Scientist: The target is thioredoxin from Bacillales, a small redox protein, and the binder is a nanobody. These are the starting sequences.
Target: MAIVHVTDQTFETEVEKQEGTVLVDFWATWCGPCKMLSPVLDDFESEFGDQLKVAKINVDDNLQTTGNFAVMGVPTLILFQDGVAIDQVSGYRSKDQIKAWIDSQTK
Starting binder: QVQLVESGGGLVQPGRSLRLSCAASGYDFRRYILAWYRQAPGKQRELVASISRSGETNYADSVKGRFTISRDNGKNTVYLQMNSLKPEDTAVYYCNVIANPYWGQGTQVTVSS

The predicted pose of the binder on its target:
């Protein structure tokens, strides 16, 4: 439906206990490329949100999850399948690049 | 639960190489992002390298260009090739799947001048 904003307290429920595909964006307010990626993810979710869930987590406010998933820079997109982190990419991506990447990991 | 067995550590001179191996039982490594961590005496465990299911790698800045993580899904094994070793690399090295709270014994790497 809409992009879910998750925290250290909600990450398990919203991502790790979800069946299917969840795309998670690790971002920060000081990150220029993150600001460029935000509207791309809005557009991506509007088109593909019935096929997968999109979540966002602020790395400065959520150090436990950021550390647990070894996020070393922002933006980082991590792809979850049935609660398991299966792939990740760093840096800005276009909507088409994100879709192609997800398809290559899930189809 | 995953059982993780690290091996390949030892005492080496600066500038030399070691190759670490990690075998798992109970879990299929093919499904996971895998990582190597290290912990020096008195310090927190830190991420060294990770490798995703598709083979994408990430490295801590302190090891970039010197260390190479790889996986052999057929053998359910992850490796860390460590070249140009420095005294600062002295630590116990651990492998794990990302976000798993259970750790193996690790393997000691000592780089002594």
Which part of the target is the site, and how far can the evidence be trusted?

Colleague: The site combines a strand running from I78 through V84 to S90, helix residues N68, F69, W101 and Q105, and loop residues A70, M72 and R93. It offers greasy patches, strand backbone and a few charges, notably D87 and R93. Numbering simply counts along each chain. Structures and outcomes alike are computed estimates of interface quality, and no experiment stands behind them. For the starting binder, the modelling settles on no reliable way of docking, so its contacts are unknown.

Scientist: The first variant makes two replacements in the binder, R31L in CDR1 and S54I in CDR2. What happens?

Colleague: Predicted binding is reduced, and the starting binder remains the current lead. R31L trades a positive charge for a greasy side chain, and S54I trades a small polar one for a bulkier greasy one. Neither design docks reliably in the model, so there are no contacts to explain the drop.

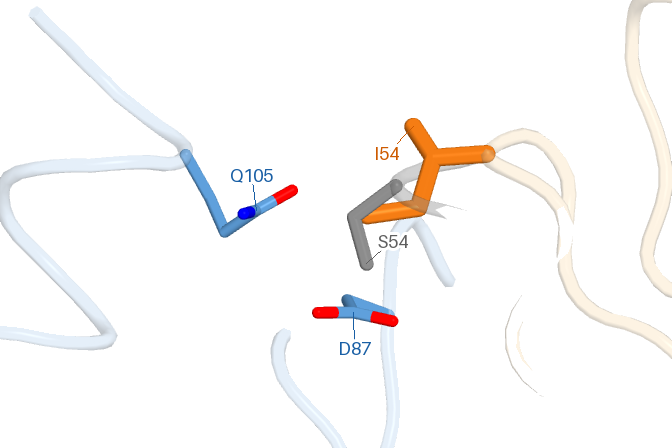
Close-up of S54I, with the old side chain in gray, the new one in orange and target residues D87 and Q105 in blue. These views use one predicted model apiece and draw its polar contacts as dashes; only those that persist from model to model count as bonds in the text.

Scientist: And Y32V in CDR1 with E56T in CDR2?

Colleague: Predicted affinity is lower, so this variant is dropped. Y32V removes an aromatic ring, while E56T removes a negative charge. Docking is still unresolved before and after, and the two effects can't be separated.

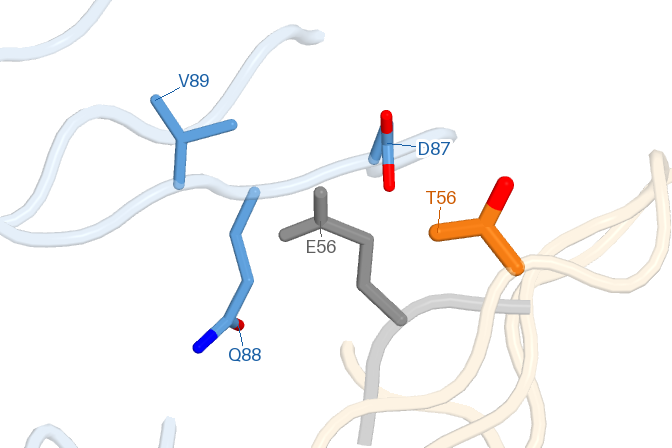
Close-up of E56T, with target residues D87, Q88 and V89.

Scientist: What about two histidines in CDR2, S54H and E56H?

Colleague: This variant also has reduced predicted binding, and the lead stays put. S54H adds a bulky ring where serine is small, and E56H replaces an acid with a ring that is mostly neutral. Without a dependable pose, the model gives no reason for the result.

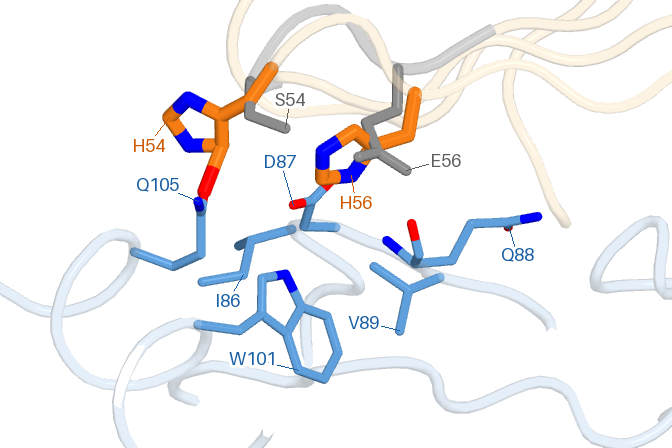
Close-up of S54H and E56H, with target residues I86, D87, Q88, V89, W101 and Q105.

Scientist: Next come I33M in CDR1 and A99I in CDR3. Both keep the side chains greasy. How do they fare?

Colleague: They lower the predicted affinity, and the variant isn't kept. I33M swaps a branched side chain for a flexible one, and A99I puts a much larger group in place of alanine. Again, no trustworthy contacts exist on either side of the comparison.

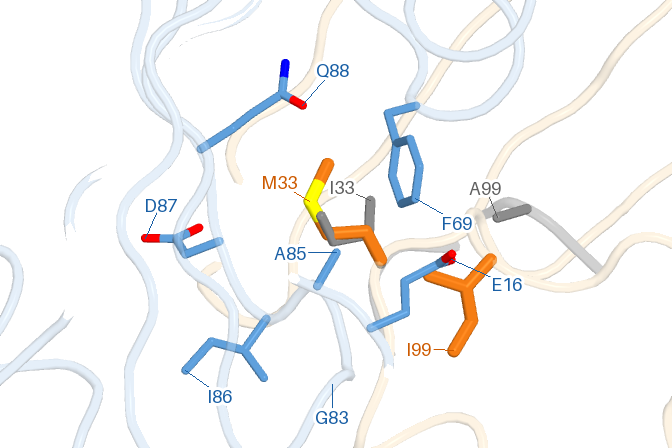
Close-up of I33M and A99I, with target residues E16, F69, G83, A85, I86, D87 and Q88.

Scientist: Then Y32E in CDR1 with A99G in CDR3?

Colleague: Predicted binding is reduced once more, so the starting binder is still the lead. Y32E exchanges an aromatic ring for a negative charge, and A99G strips the side chain to nothing. The contacts are unresolved, so neither replacement can be singled out.

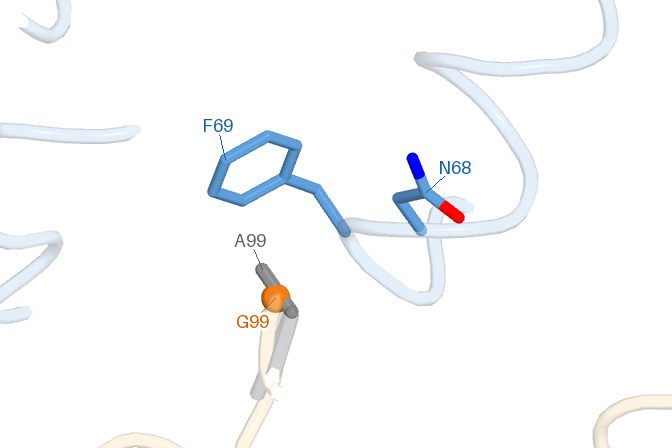
Close-up of A99G, with target residues N68 and F69.

Scientist: Now a single replacement in CDR2, S52G. What does it do?

Colleague: Predicted binding is greatly improved, and this variant becomes the current lead. The model now settles on a pose, in which G52 lightly touches the target's I86 and D87. As the only replacement, S52G accounts for the change. The likely reason is size: with no side chain, glycine lets the loop sit close to the strand.

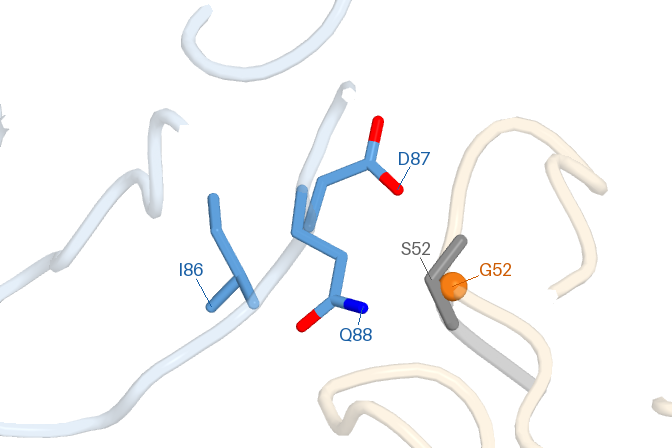
Close-up of S52G, with target residues I86, D87 and Q88.

Scientist: On that lead, what follows from G52Y in CDR2 and I98L in CDR3?

Colleague: A large drop in predicted affinity, so the lead is unchanged. Before, G52 only grazes I86 and D87, while I98 rests against the target's F69. Afterwards the reliable pose is gone. A big tyrosine may be too bulky at 52, though I98L changes at the same time and could share the blame.

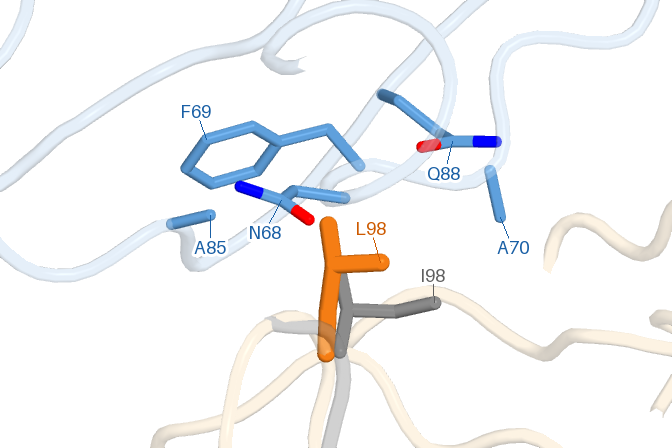
Close-up of I98L, laid onto the earlier design's pose, with target residues N68, F69, A70, A85 and Q88.

Scientist: Consider E56F in CDR2 and I98V in CDR3. E56 holds a salt bridge to the target's R93, so what does its removal cost?

Colleague: Overall, predicted binding is improved, and both replacements are carried forward. E56 also sits against V89. F56 gives up the salt bridge but covers V89 and S90, while V98 keeps F69 and adds A70. Perhaps the extra greasy contact outweighs the lost charge pair, but the pair of replacements can't be untangled.

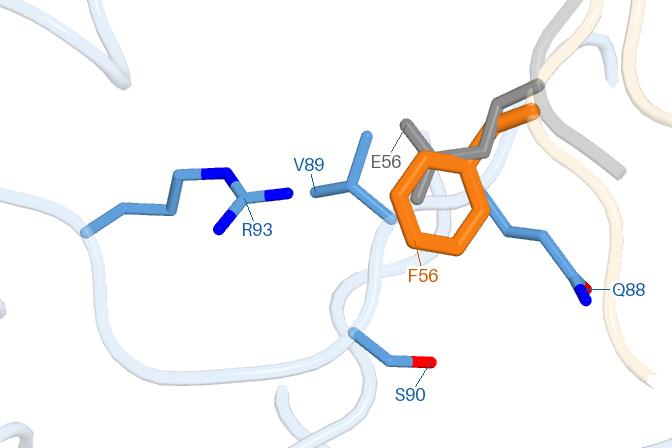
Close-up of E56F, with target residues Q88, V89, S90 and R93.

Scientist: What does R53H do in CDR2, on its own?

Colleague: It lowers predicted affinity sharply, and the current lead keeps R53. That arginine lies against I86 and D87, its backbone bonds to the backbone of I86 and to D87, and its side chain hydrogen-bonds to Q105, including Q105's backbone. H53 keeps the two backbone bonds and one bond to Q105, but loses the packing and the bond to Q105's backbone. Histidine is shorter than arginine, which probably explains the lost reach.

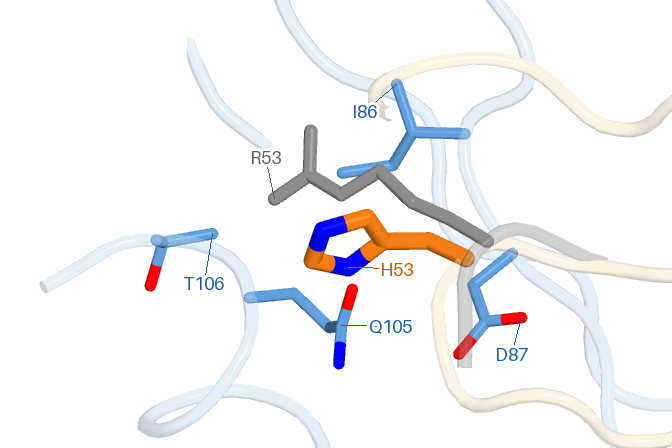
Close-up of R53H, with target residues I86, D87, Q105 and T106.

Scientist: How about N58M in CDR2 with A99G in CDR3?

Colleague: Predicted binding is essentially unchanged, so the variant isn't adopted. N58 touches M72 and hydrogen-bonds to S90; M58 loses that bond but spreads over M72, Q88 and S90. A99 has a backbone-to-backbone bond with N68 and rests on F69, and G99 keeps only the bond. One reading is that the gain at 58 and the loss at 99 offset each other.

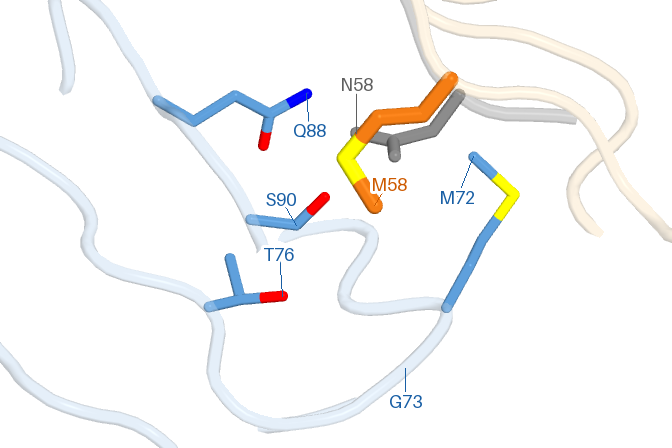
Close-up of N58M, with target residues M72, G73, T76, Q88 and S90.

Scientist: And R31M in CDR1 together with F56K in CDR2?

Colleague: Predicted binding is heavily reduced, and the lead stands. R31 makes only slight contact with V84, A85 and I86, whereas F56 covers V89 and S90. No reliable pose survives. Lysine at 56 swaps a greasy ring for a positive charge near the target's R93, a plausible source of repulsion, but R31M may contribute too.

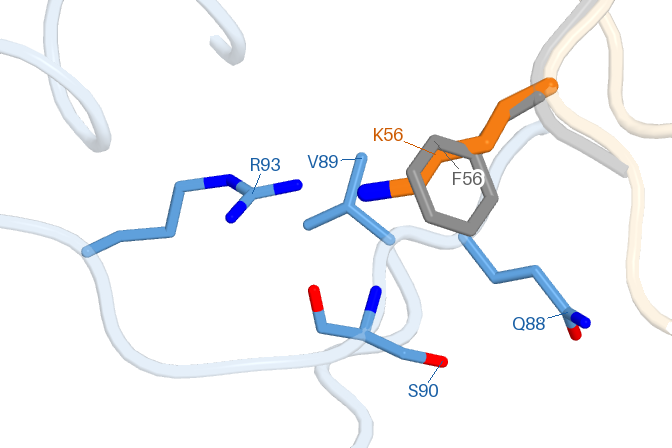
Close-up of F56K, laid onto the earlier design's pose, with target residues Q88, V89, S90 and R93.

Scientist: Three replacements next: Y32F in CDR1, S54H in CDR2 and V98T in CDR3. What do the predictions say?

Colleague: Predicted affinity is far lower, and nothing is carried forward. In the lead, Y32 sits against V84, S54 hydrogen-bonds to D87 through both backbone and side chain, and V98 nestles against F69 and A70. All of this is lost with the pose. T98 is more polar than valine, so it may suit that greasy spot less well, but the three effects remain mixed.

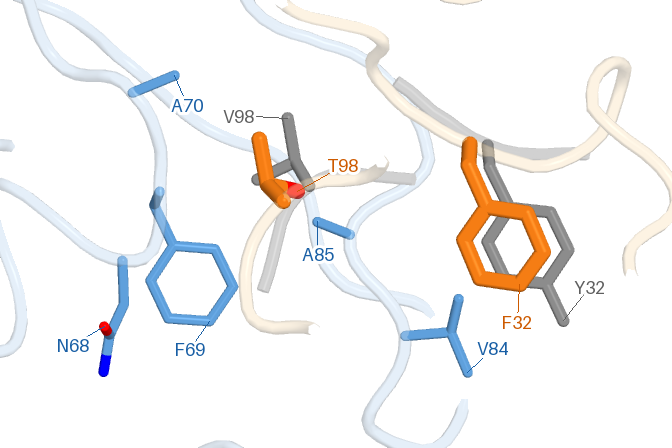
Close-up of Y32F and V98T, with target residues N68, F69, A70, V84 and A85.

Scientist: What of R53Y and F56A, both in CDR2?

Colleague: This variant falls a long way in predicted binding, leaving the lead as it was. R53 brings its contacts with I86, D87 and Q105, and F56 its cover over V89 and S90; neither set remains in a dependable pose. Alanine is probably too small to replace the phenylalanine's contact, though R53Y could account for much of the loss.

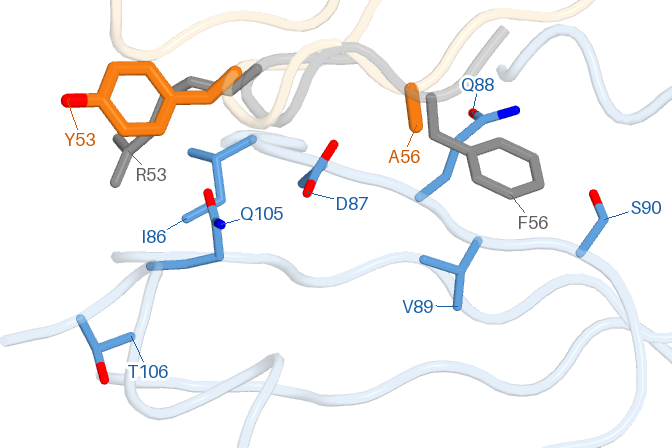
Close-up of R53Y and F56A, with target residues I86, D87, Q88, V89, S90, Q105 and T106.

Scientist: Now F29L in CDR1, with G55L and N58M in CDR2?

Colleague: Predicted binding is improved, and all three replacements enter the current lead. Positions 29 and 55 make no lasting contact with the target before or after. M58 again exchanges N58's bond to S90 for broader contact with M72, Q88 and S90. That wider greasy surface may help, but the contacts don't show how the gain divides among the three.

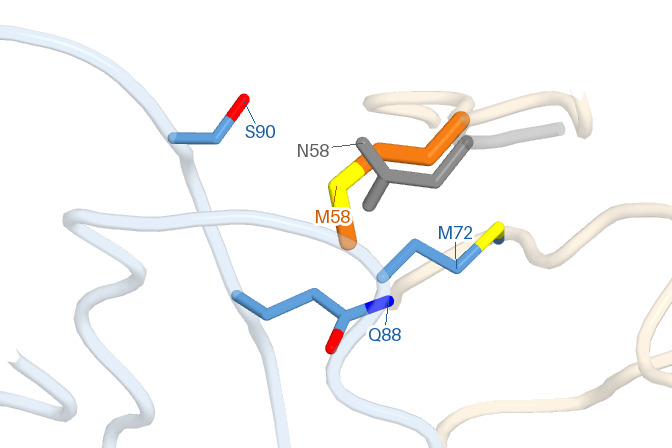
Close-up of N58M, with target residues M72, Q88 and S90.

Scientist: On this lead, what do G52L and R53G in CDR2 do alongside V98F in CDR3?

Colleague: They reduce predicted binding severely, so the lead holds. G52 lightly meets I86 and D87, R53 packs there and forms its backbone bonds, and V98 fills against F69 and A70. The variant has no reliable pose. L52 and F98 add bulk while G53 removes a long side chain, and any of these could do the harm.

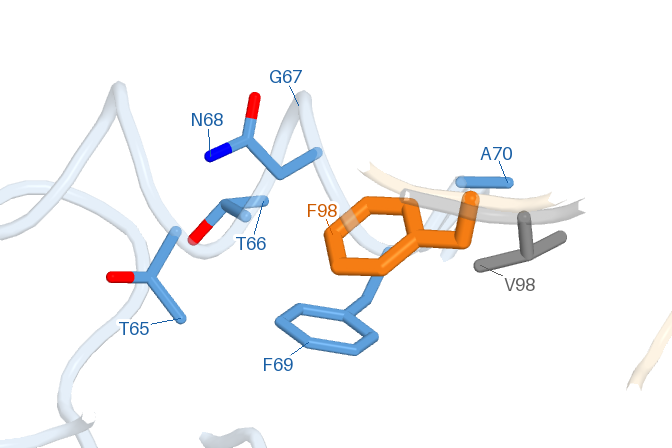
Close-up of V98F, laid onto the earlier design's pose, with target residues T65, T66, G67, N68, F69 and A70.

Scientist: And R30S in CDR1 with A99G in CDR3?

Colleague: There is no real change in predicted affinity, and the variant isn't carried forward. Position 30 has no steady contact either way. G99 keeps the backbone bond to N68 but loses A99's contact with F69, and R53 no longer rests on D87. Methyl-sized contacts like A99's are small, which may be why losing this one costs little.

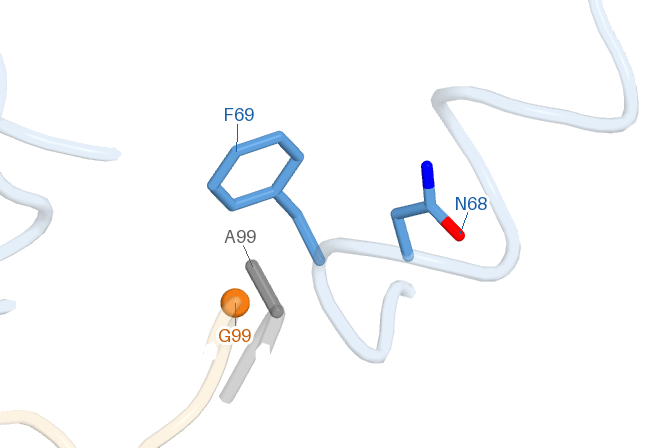
Close-up of A99G, with target residues N68 and F69.

Scientist: What about G52R and Y59K in CDR2, plus A99S in CDR3?

Colleague: Predicted binding is strongly reduced, and the lead is kept. G52 and Y59 make only light contact, with I86 and D87 and with M72 respectively, while A99 bonds to N68 and sits on F69. The pose is lost. Bulk at 52 is again a reasonable suspect, but the other two replacements can't be cleared.

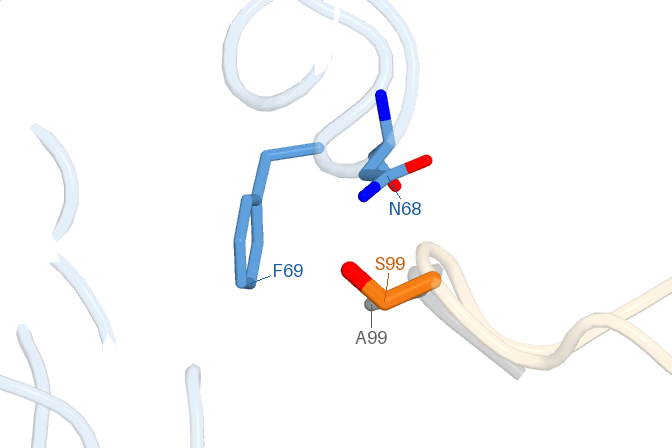
Close-up of A99S, laid onto the earlier design's pose, with target residues N68 and F69.

Scientist: And S50V with S54F, both in CDR2?

Colleague: Predicted affinity is much lower, and neither replacement is retained. S50 hydrogen-bonds to Q88, and S54 bonds to D87 through backbone and side chain. Valine and phenylalanine have no side-chain group that can hydrogen-bond this way, which probably contributes to losing the pose.

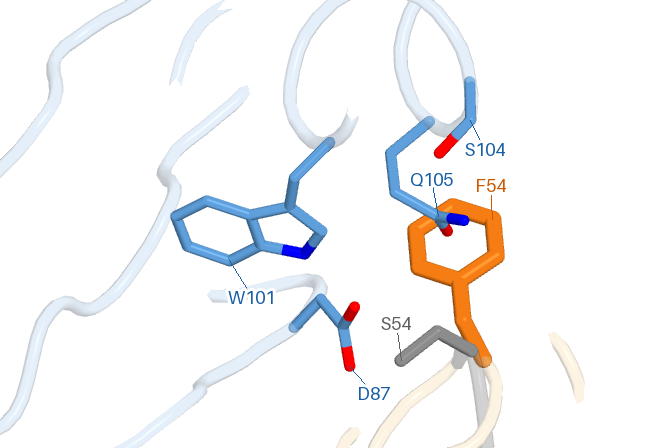
Close-up of S54F, laid onto the earlier design's pose, with target residues D87, W101, S104 and Q105.

Scientist: Which design is best overall, then?

Colleague: The variant that brings in F29L, G55L and N58M, on top of S52G, E56F and I98V. Its predicted binding is far better than the starting binder's, and its modelled interface is confident.
Best design: QVQLVESGGGLVQPGRSLRLSCAASGYDLRRYILAWYRQAPGKQRELVASIGRSLFTMYADSVKGRFTISRDNGKNTVYLQMNSLKPEDTAVYYCNVVANPYWGQGTQVTVSS

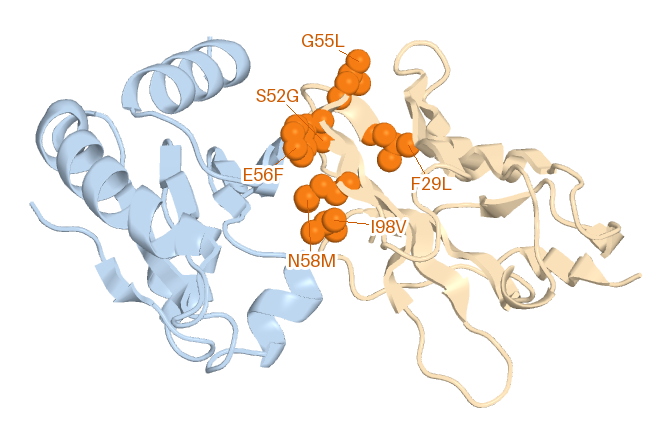
The whole complex of the final design, with the target in pale blue, the binder in pale orange and the side chains that differ from the start as orange spheres.

Scientist: What does this target want from a binder?

Colleague: The predictions favor a CDR2 that lies close along the strand from I86 to S90, with CDR3 covering F69 and A70.

Position 52 wants glycine. S52G helps greatly on its own, and the variants with tyrosine, leucine or arginine there all fail, though always alongside other replacements. Position 53 wants arginine: histidine alone is costly, and tyrosine and glycine appear only in losing combinations. Serine suits 50 and 54, where it bonds to Q88 and D87; bulkier or greasy substitutes there always lose, but never in isolation.

Position 56 favors a broad aromatic against V89, with lysine, alanine, threonine and histidine all in weaker variants. Methionine works at 58, although its own share of the gain is unproven. Position 98 calls for a compact, branched, greasy side chain: valine sits in the best design, and isoleucine also supports a pose. At 99, alanine or glycine keeps the backbone bond to N68, while isoleucine and serine appear only in losing variants.

In CDR1, Y32 against V84 and I33 along A85 to Q88 are worth keeping, as is the framework's L47 against A70 and M72, which is never varied. The evidence on I33 is thin, since its one replacement is tried before any reliable pose exists.

What to avoid, then, is bulk at 52, a shortened side chain at 53, loss of the polar serines, and positive charge at 56 near R93. Except for S52G and R53H, these lessons come from combined replacements, so they are best retested one at a time.